# Tuning a helical minibinder against a DUF4367 protein

The starting design was a 90-residue, four-helix minibinder, modelled against a DUF4367 domain-containing protein from Bacillales.

Target sequence: MFDKFRRLFKKSEQNKLDDKYILIPKSVINEELKRKIIELEKLGEECSKVLQRKYGNAFEIQGKHHLRIWICRDIDGDEIKDLTFEKCLEKEYRSQIAIDYDGPKFDDDFYAHTIQLWYYFSGYFEGSGTLYDLSKSDLEIDIEEALKTLLE

Starting design: SLFKAVEDMLDDIMERVKKNSKNLTRKEKSRAVFIYENLLDTLKRAVRFGVGEDDEDEEEAEDKVVRKVLADKTFQKDLAKLIALAEKKR

Co-folded model of the target and the binder:
Amino acid sequence: MFDKFRRLFKKSEQNKLDDKYILIPKSVINEELKRKIIELEKLGEECSKVLQRKYGNAFEIQGKHHLRIWICRDIDGDEIKDLTFEKCLEKEYRSQIAIDYDGPKFDDDFYAHTIQLWYYFSGYFEGSGTLYDLSKSDLEIDIEEALKTLLE
Amino acid sequence: SLFKAVEDMLDDIMERVKKNSKNLTRKEKSRAVFIYENLLDTLKRAVRFGVGEDDEDEEEAEDKVVRKVLADKTFQKDLAKLIALAEKKR
């Protein structure tokens, strides 16, 4: 009994948590998608710069220095020097907005945050990817909500 | 369920990382959080997208998806990095 109710409730919560993302099948991973990924990552960079400036003082007032919001990129989880969105169609490419700062952090410095933008899987999803869906979500709002959580 | 077991395993590893905090730099602590969140997100999205509405036994379908996530190369490399932080000395 509990397991059936828990699965239904869990599936509903997962839909809420993941309604910001769409699955991109391998057949659609092409140059047209690449342009959309580039636009998303450029938007993320612009939002990061705007919000870093907007919230910098609020973080400094709390002793949280050098607020940084940026696009973090890796392939196979390995950050590669000078990795850009030009490689966004390479398998295992992942781009994320990262938020960090210097100074006292909650939980003995085990506190940071990311918002994934694009991730090209080669594993379970048969070479598909997950993409942040600009048609259903507002990236600037999501970054701003994350910043407000970090200030609490 | 296998999903819950993997979720609990990730939480246990992260607790071990936190108990090893004296051997970690601030940058490594932040990296541990990033890796942990990425592993959880990968697991949750795999189930979200891999278990269809037309699966008659959703629990069995979920277990199949989770087993495939555990075999995924990127998942395994991220997991190994998190474990390395839990075991890092000095």

Helix 2 made much of the contact. At one end of the interface, binder M14, V17, K18, S21, L24, K29 and V33 gathered around target F110, with salt bridges to the acidic loop beside it. At the other, binder R45, A46 and F49 lay against a patch that included target Y21, I22, L23, Y124, F125 and T130. From helix 4, binder D78 paired with target R94.

All structures and outcomes here were computed by structure prediction, not measured. Each candidate was built on the running best and compared with it.

## Candidate 1: R31W, F49M, T74D

The predicted interaction of the R31W, F49M, T74D variant lost much of the running best's strength. Binder F49, in helix 2, had rested on target I22, L23 and T130, while R31 had no regular partner and T74 only grazed target D76 and E92. The variant could not be placed reliably. Losing an aromatic ring or bringing aspartate near two acids could each have hurt.

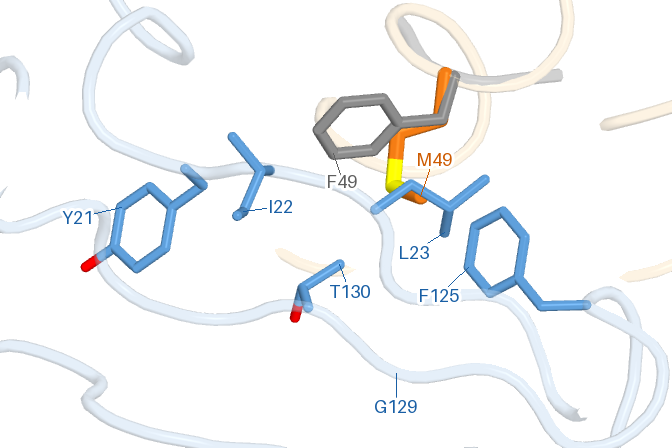
F49M overlaid on the earlier pose near target I22, L23 and T130, with the old side chain gray, the new one orange and target residues blue. These views use one predicted model apiece and draw its polar contacts as dashes; the text follows the consensus of the predictions, so the two can differ.

## Candidate 2: E53Q, E58M, K81F

With E53Q, E58M and K81F, predicted binding was judged far worse, and no dependable pose emerged. Binder E53, in a loop, and E58, in helix 3, had brushed target K11, while K81 in helix 4 had brushed target D76 and D78. Each substitution removed a charge complementary to its surroundings, though such faint contacts hardly explain so large a loss.

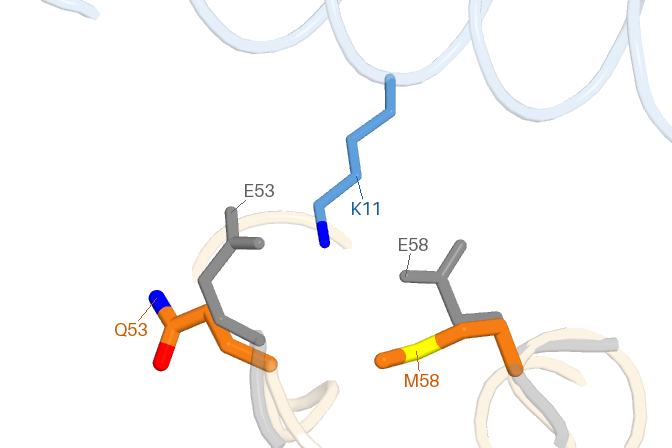
E53Q and E58M overlaid on the earlier pose beside target K11.

## Candidate 3: F3V, E37Q, E58D

Once F3V, E37Q and E58D were introduced, the binder was expected to hold the target far more loosely. Binder F3 had made no lasting contact, E37 had skimmed target A112, H113 and T114, and E58 had skimmed target R7 and K11. The model settled on no pose, and the old contacts offer no clear cause.

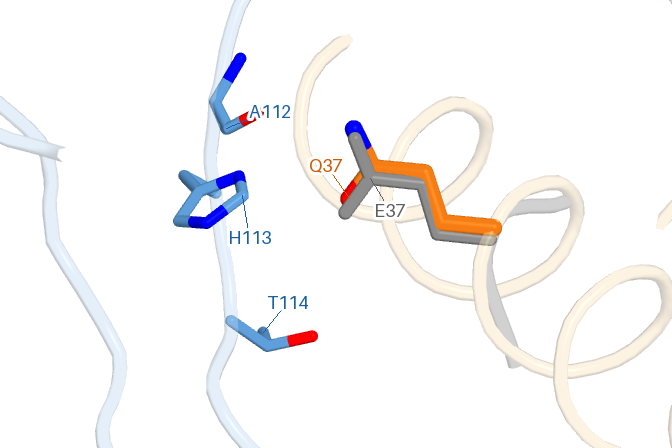
E37Q overlaid on the earlier pose near target A112, H113 and T114.

## Candidate 4: T42D, R48K

In predicted binding, the T42D, R48K variant far outperformed the running best. Both positions lie in helix 2. Binder T42 had only grazed target Y119, whereas D42 formed a salt bridge with target R94 and a backbone hydrogen bond with target Y124. K48 stayed against target D18, as the arginine had, and added a hydrogen bond to its backbone.

Elsewhere, binder F34 gained contact with target W70, and E37 bonded to the backbone of target T114, while binder K18 and S21 lost their links to target D107 and D108. A carboxylate facing an arginine plausibly helped seat the helix, but neither substitution was tested alone. Both were carried forward.

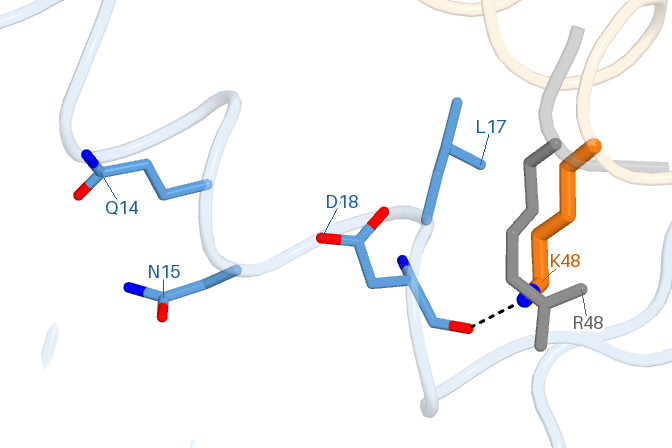
R48K beside target Q14, N15, L17 and D18.

## Candidate 5: K18D, N38W, K77R

I'd call K18D, N38W and K77R together a heavy loser for predicted binding. Binder K18 had lain against target F5 and F110, N38 had hydrogen-bonded to target R94 and Q96, and K77 had paired with target D76 and D78. No trustworthy pose remained. Tryptophan may have crowded a polar site, and aspartate lacks lysine's long hydrocarbon stem for covering aromatic rings.

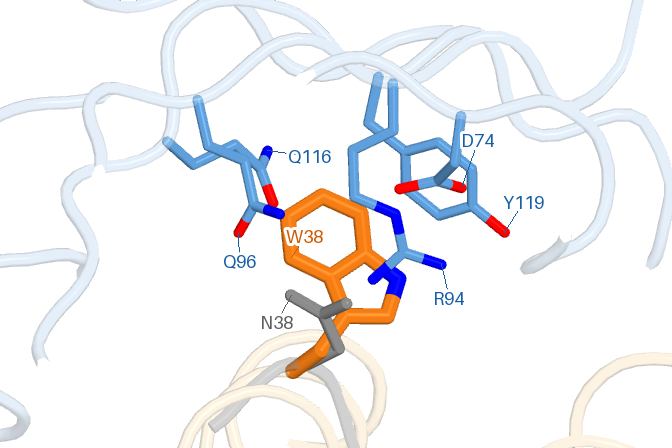
N38W overlaid on the earlier pose near target R94 and Q96.

## Candidate 6: D11A, F49M, V69W

The modelled interaction of the D11A, F49M, V69W variant was far weaker than that of the running best, with no reliable placement. Alanine could not keep binder D11's salt bridges to target R6 and K10. Binder F49 had covered target I22, L23, F125 and T130, and V69 in helix 3 had touched target Y124, where tryptophan may have been too bulky.

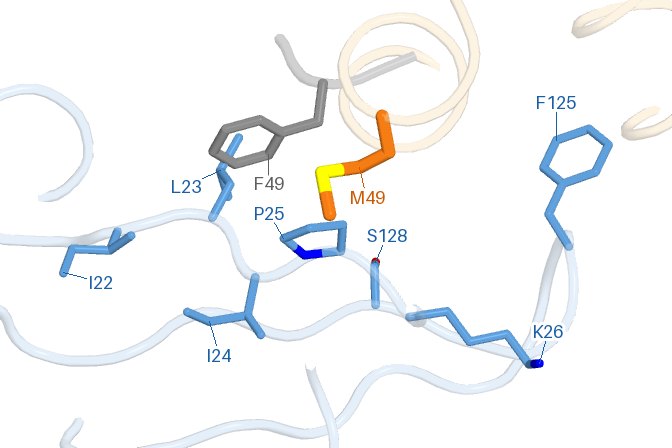
F49M near target I22, L23 and F125.

## Candidate 7: R26L, F49Y

The R26L, F49Y variant was scored against the running best, and its predicted binding was judged far worse. Binder R26, early in helix 2, had formed a salt bridge with target D100 and hydrogen bonds with target Y111 and the D109 backbone. Leucine, unable to make these bonds, merely brushed target G103.

Binder Y49 reached the backbone of target Y21 and stayed on L23 and T130, but lost target I22 and F125. The new hydrogen bond apparently did not repay the combined losses.

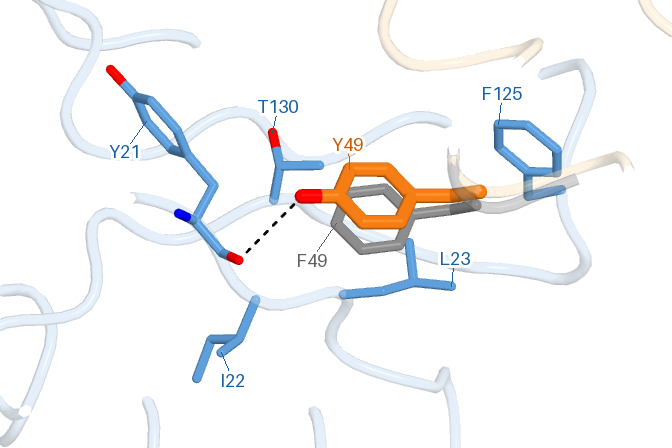
F49Y among target Y21, I22, L23, F125 and T130.

## Candidate 8: K18E, R26Q, R45P

With K18E, R26Q and R45P in place, the binder was predicted to bind far more loosely and had no credible pose. Binder position 18 turned acidic beside target F5 and F110, and position 26 lost the charge that paired with target D100. R45 had hydrogen-bonded to target T130. Its replacement, proline, lacks a backbone NH and may have distorted helix 2.

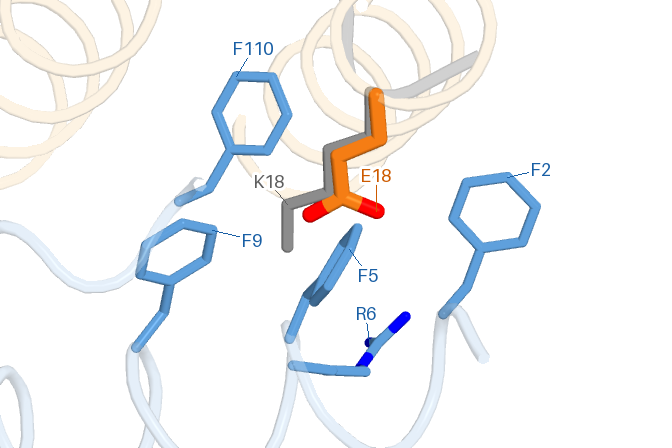
K18E overlaid on the earlier pose near target F5 and F110.

## Candidate 9: V33L, R45Y

The V33L, R45Y variant underperformed the running best by a wide margin in predicted binding. Binder V33 had fitted against target F110 and A112, and R45 against target T130. Leucine may have overfilled the first site, or a rigid ring may have suited the second poorly, but the pose was too uncertain to tell.

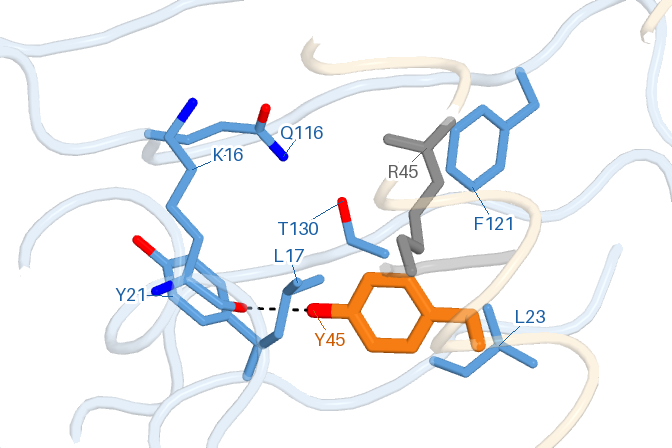
R45Y near target Y21, Q116 and T130.

## Candidate 10: K18A, D42I

I'd count K18A with D42I as a large setback for predicted binding. Alanine removed most of the binder side chain that had covered target F5 and F110, and isoleucine could not keep binder D42's salt bridge to target R94. The model found no convincing pose, consistent with either contact mattering.

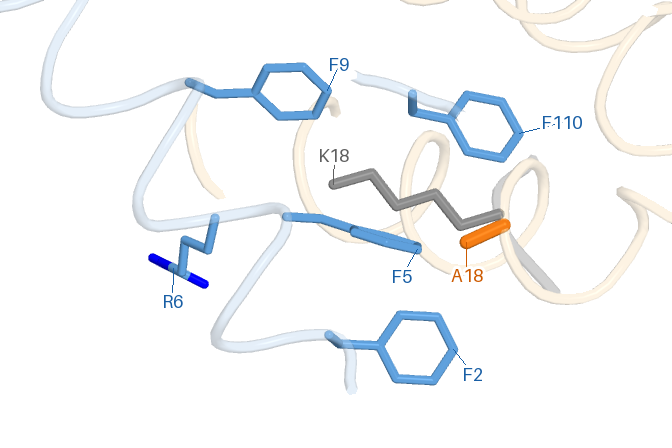
K18A overlaid on the earlier pose near target F5 and F110.

## Candidate 11: S30R, E37P

The computed interaction of the S30R, E37P variant lost a great deal of strength, and its placement was unresolved. Binder S30 had hydrogen-bonded to target D100, and E37 to target H113 and T114. Arginine could complement the aspartate but needs far more room than serine. Proline gave up the glutamate's bonding groups and probably strained the middle of helix 2.

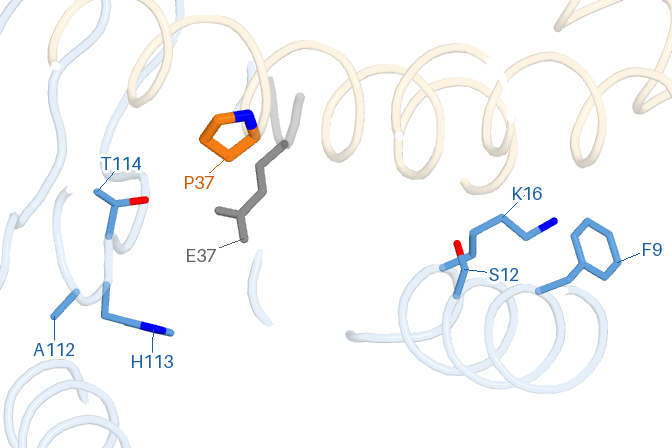
E37P near target A112, H113 and T114.

## Candidate 12: R26K, D41E, F49Y

Predicted binding for the R26K, D41E, F49Y variant was judged far worse, and the binder shifted on the target. Binder K26 kept the salt bridge to target D100 and the contact with Y111, but lost arginine's hydrogen bonds and sat near the like charge of target R68. Binder E41 lost the aspartate's faint contacts with target L17 and Q116.

Binder Y49 retained only target L23, and binder E37 lost a hydrogen bond to target T114. These conservative substitutions preserved charge and aromaticity, but apparently not the fit.

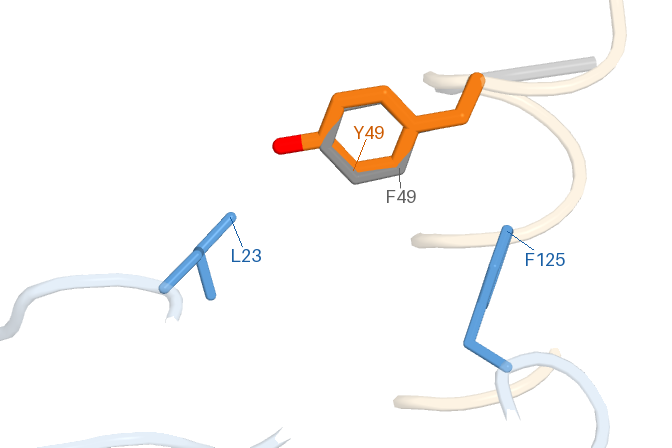
F49Y near target L23 and F125, with the old binder overlaid on the new pose.

## Candidate 13: E7V, K18E, L40S

After E7V, K18E and L40S, the binder was expected to grip far more loosely, and it could not be positioned with confidence. Valine removed binder E7's like-charge approach to target E13, and L40 had no consistent target contact. Any relief was outweighed, perhaps because glutamate at binder position 18 suited target F5, F110 and the neighbouring acidic loop poorly.

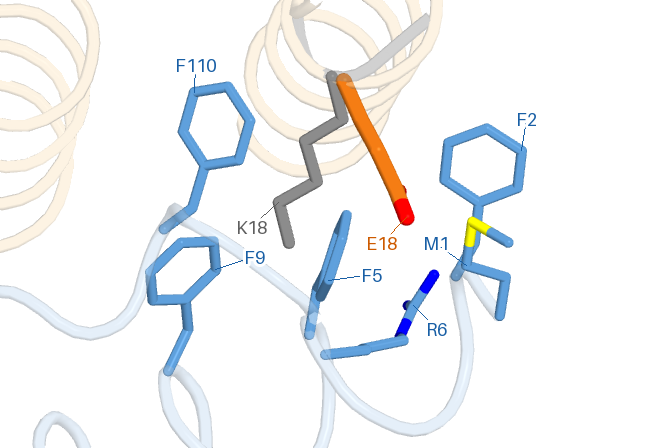
K18E overlaid on the earlier pose near target F5, F9 and F110.

## Candidate 14: K19R, V33S, K81R

The predicted binding of the K19R, V33S, K81R variant fell far short of the running best. Binder position 19 had no stable contact either way, and R81 kept the salt bridge to target D78 while adding a bond to the D76 backbone. Binder S33 traded valine's packing against target F110 and A112 for a hydrogen bond to the F110 backbone and contact with Y111.

The pose moved, and binder K18 regained its salt bridge to target D107. The added polar contacts may not have compensated for the lost hydrophobic fit.

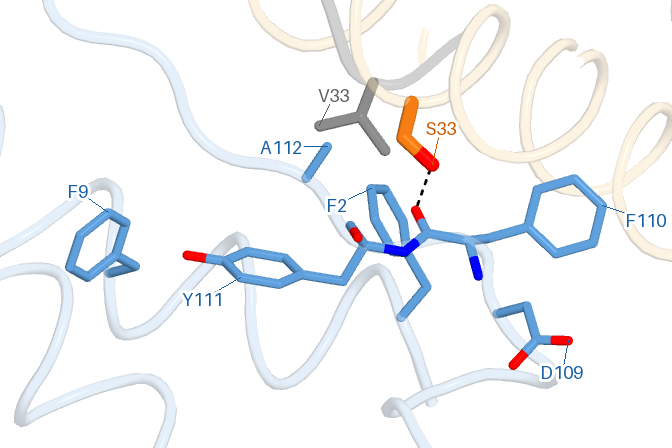
V33S near target F110, Y111 and A112.

## Candidate 15: F3L, K18R, D78Y

I'd call F3L, K18R and D78Y together a winner for predicted binding. Binder position 3 still had no regular target contact. R18 lost contact with target F5 but stayed on F110 and added a salt bridge to target D108, which suits a long side chain with a positive tip.

Binder Y78 gave up the salt bridge to target R94, instead hydrogen-bonding to target D74 and R94 and lying against G77 and R94. With binder D42 already paired to that arginine, a second acid may have been dispensable. Binder F34 also gained contact with target C72. The credit could not be divided, and all three substitutions were carried forward.

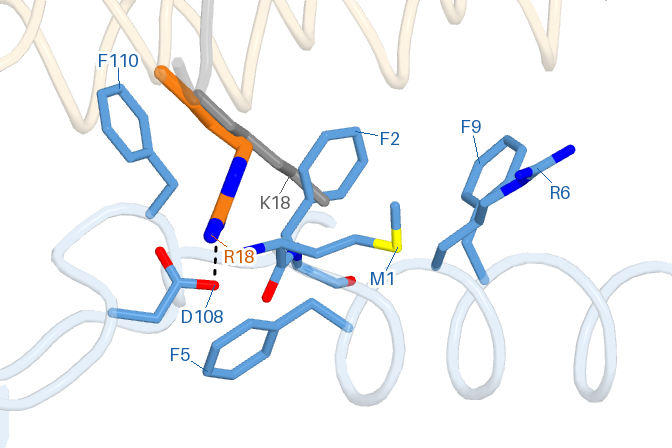
K18R near target F5, D108 and F110.

## Candidate 16: K29E, A32E, K48I

The predicted interaction of the K29E, A32E, K48I variant was far weaker, with no dependable pose. Binder K29 had paired with target D109, and K48 with target D19, while A32 had no steady partner. Removing both positive charges and adding two negative ones probably worked against this acidic surface.

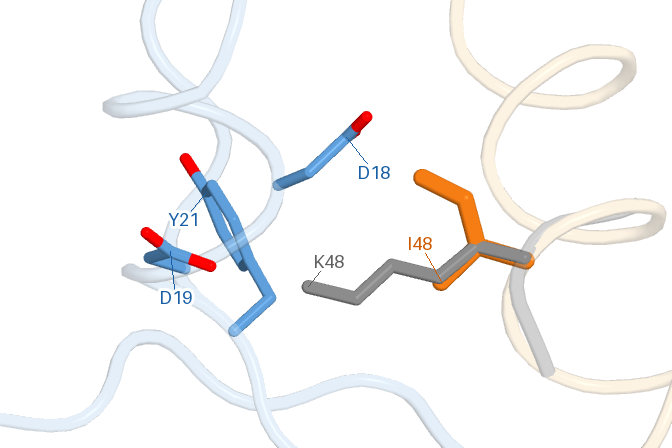
K48I overlaid on the earlier pose near target D18, D19 and Y21.

## What the predictions favor

The overall best was candidate 15, carrying F3L, K18R, T42D, R48K and D78Y. Its interface was confidently modelled, and its predicted binding was far better than that of the start.

Final design: SLLKAVEDMLDDIMERVRKNSKNLTRKEKSRAVFIYENLLDDLKRAVKFGVGEDDEDEEEAEDKVVRKVLADKTFQKYLAKLIALAEKKR

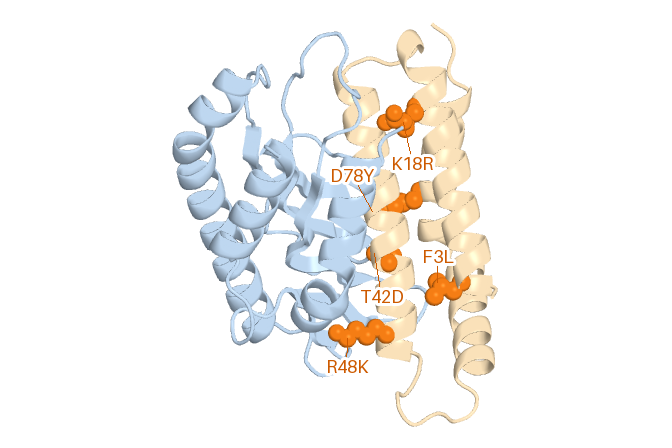
The final complex, with the target pale blue, the binder pale orange and the side chains that differ from the start as orange spheres.

Because substitutions always came in groups, preferences at single positions remain inferences. The predictions favor an intact helix 2 joining two hydrophobic sites. Binder M14, V17, L24 and a compact V33 surrounded target F110, while A46 and F49 covered the patch around target L23 and F125. Between them, binder F34 lay on target W70, C72 and A98.

They also favor charges matched locally: arginine at binder positions 18 and 26 for target D108 and D100, lysine at 29 and 48 for target D109 and D19, and aspartate at 42 for target R94. Binder S30, E37, R45 and Y78 supplied hydrogen bonds to target D100, T114, Q116 and D74, respectively.

The predictions argue against proline within helix 2, acids at binder positions 18 or 29, and replacing R26, V33 or F49, even with similar residues.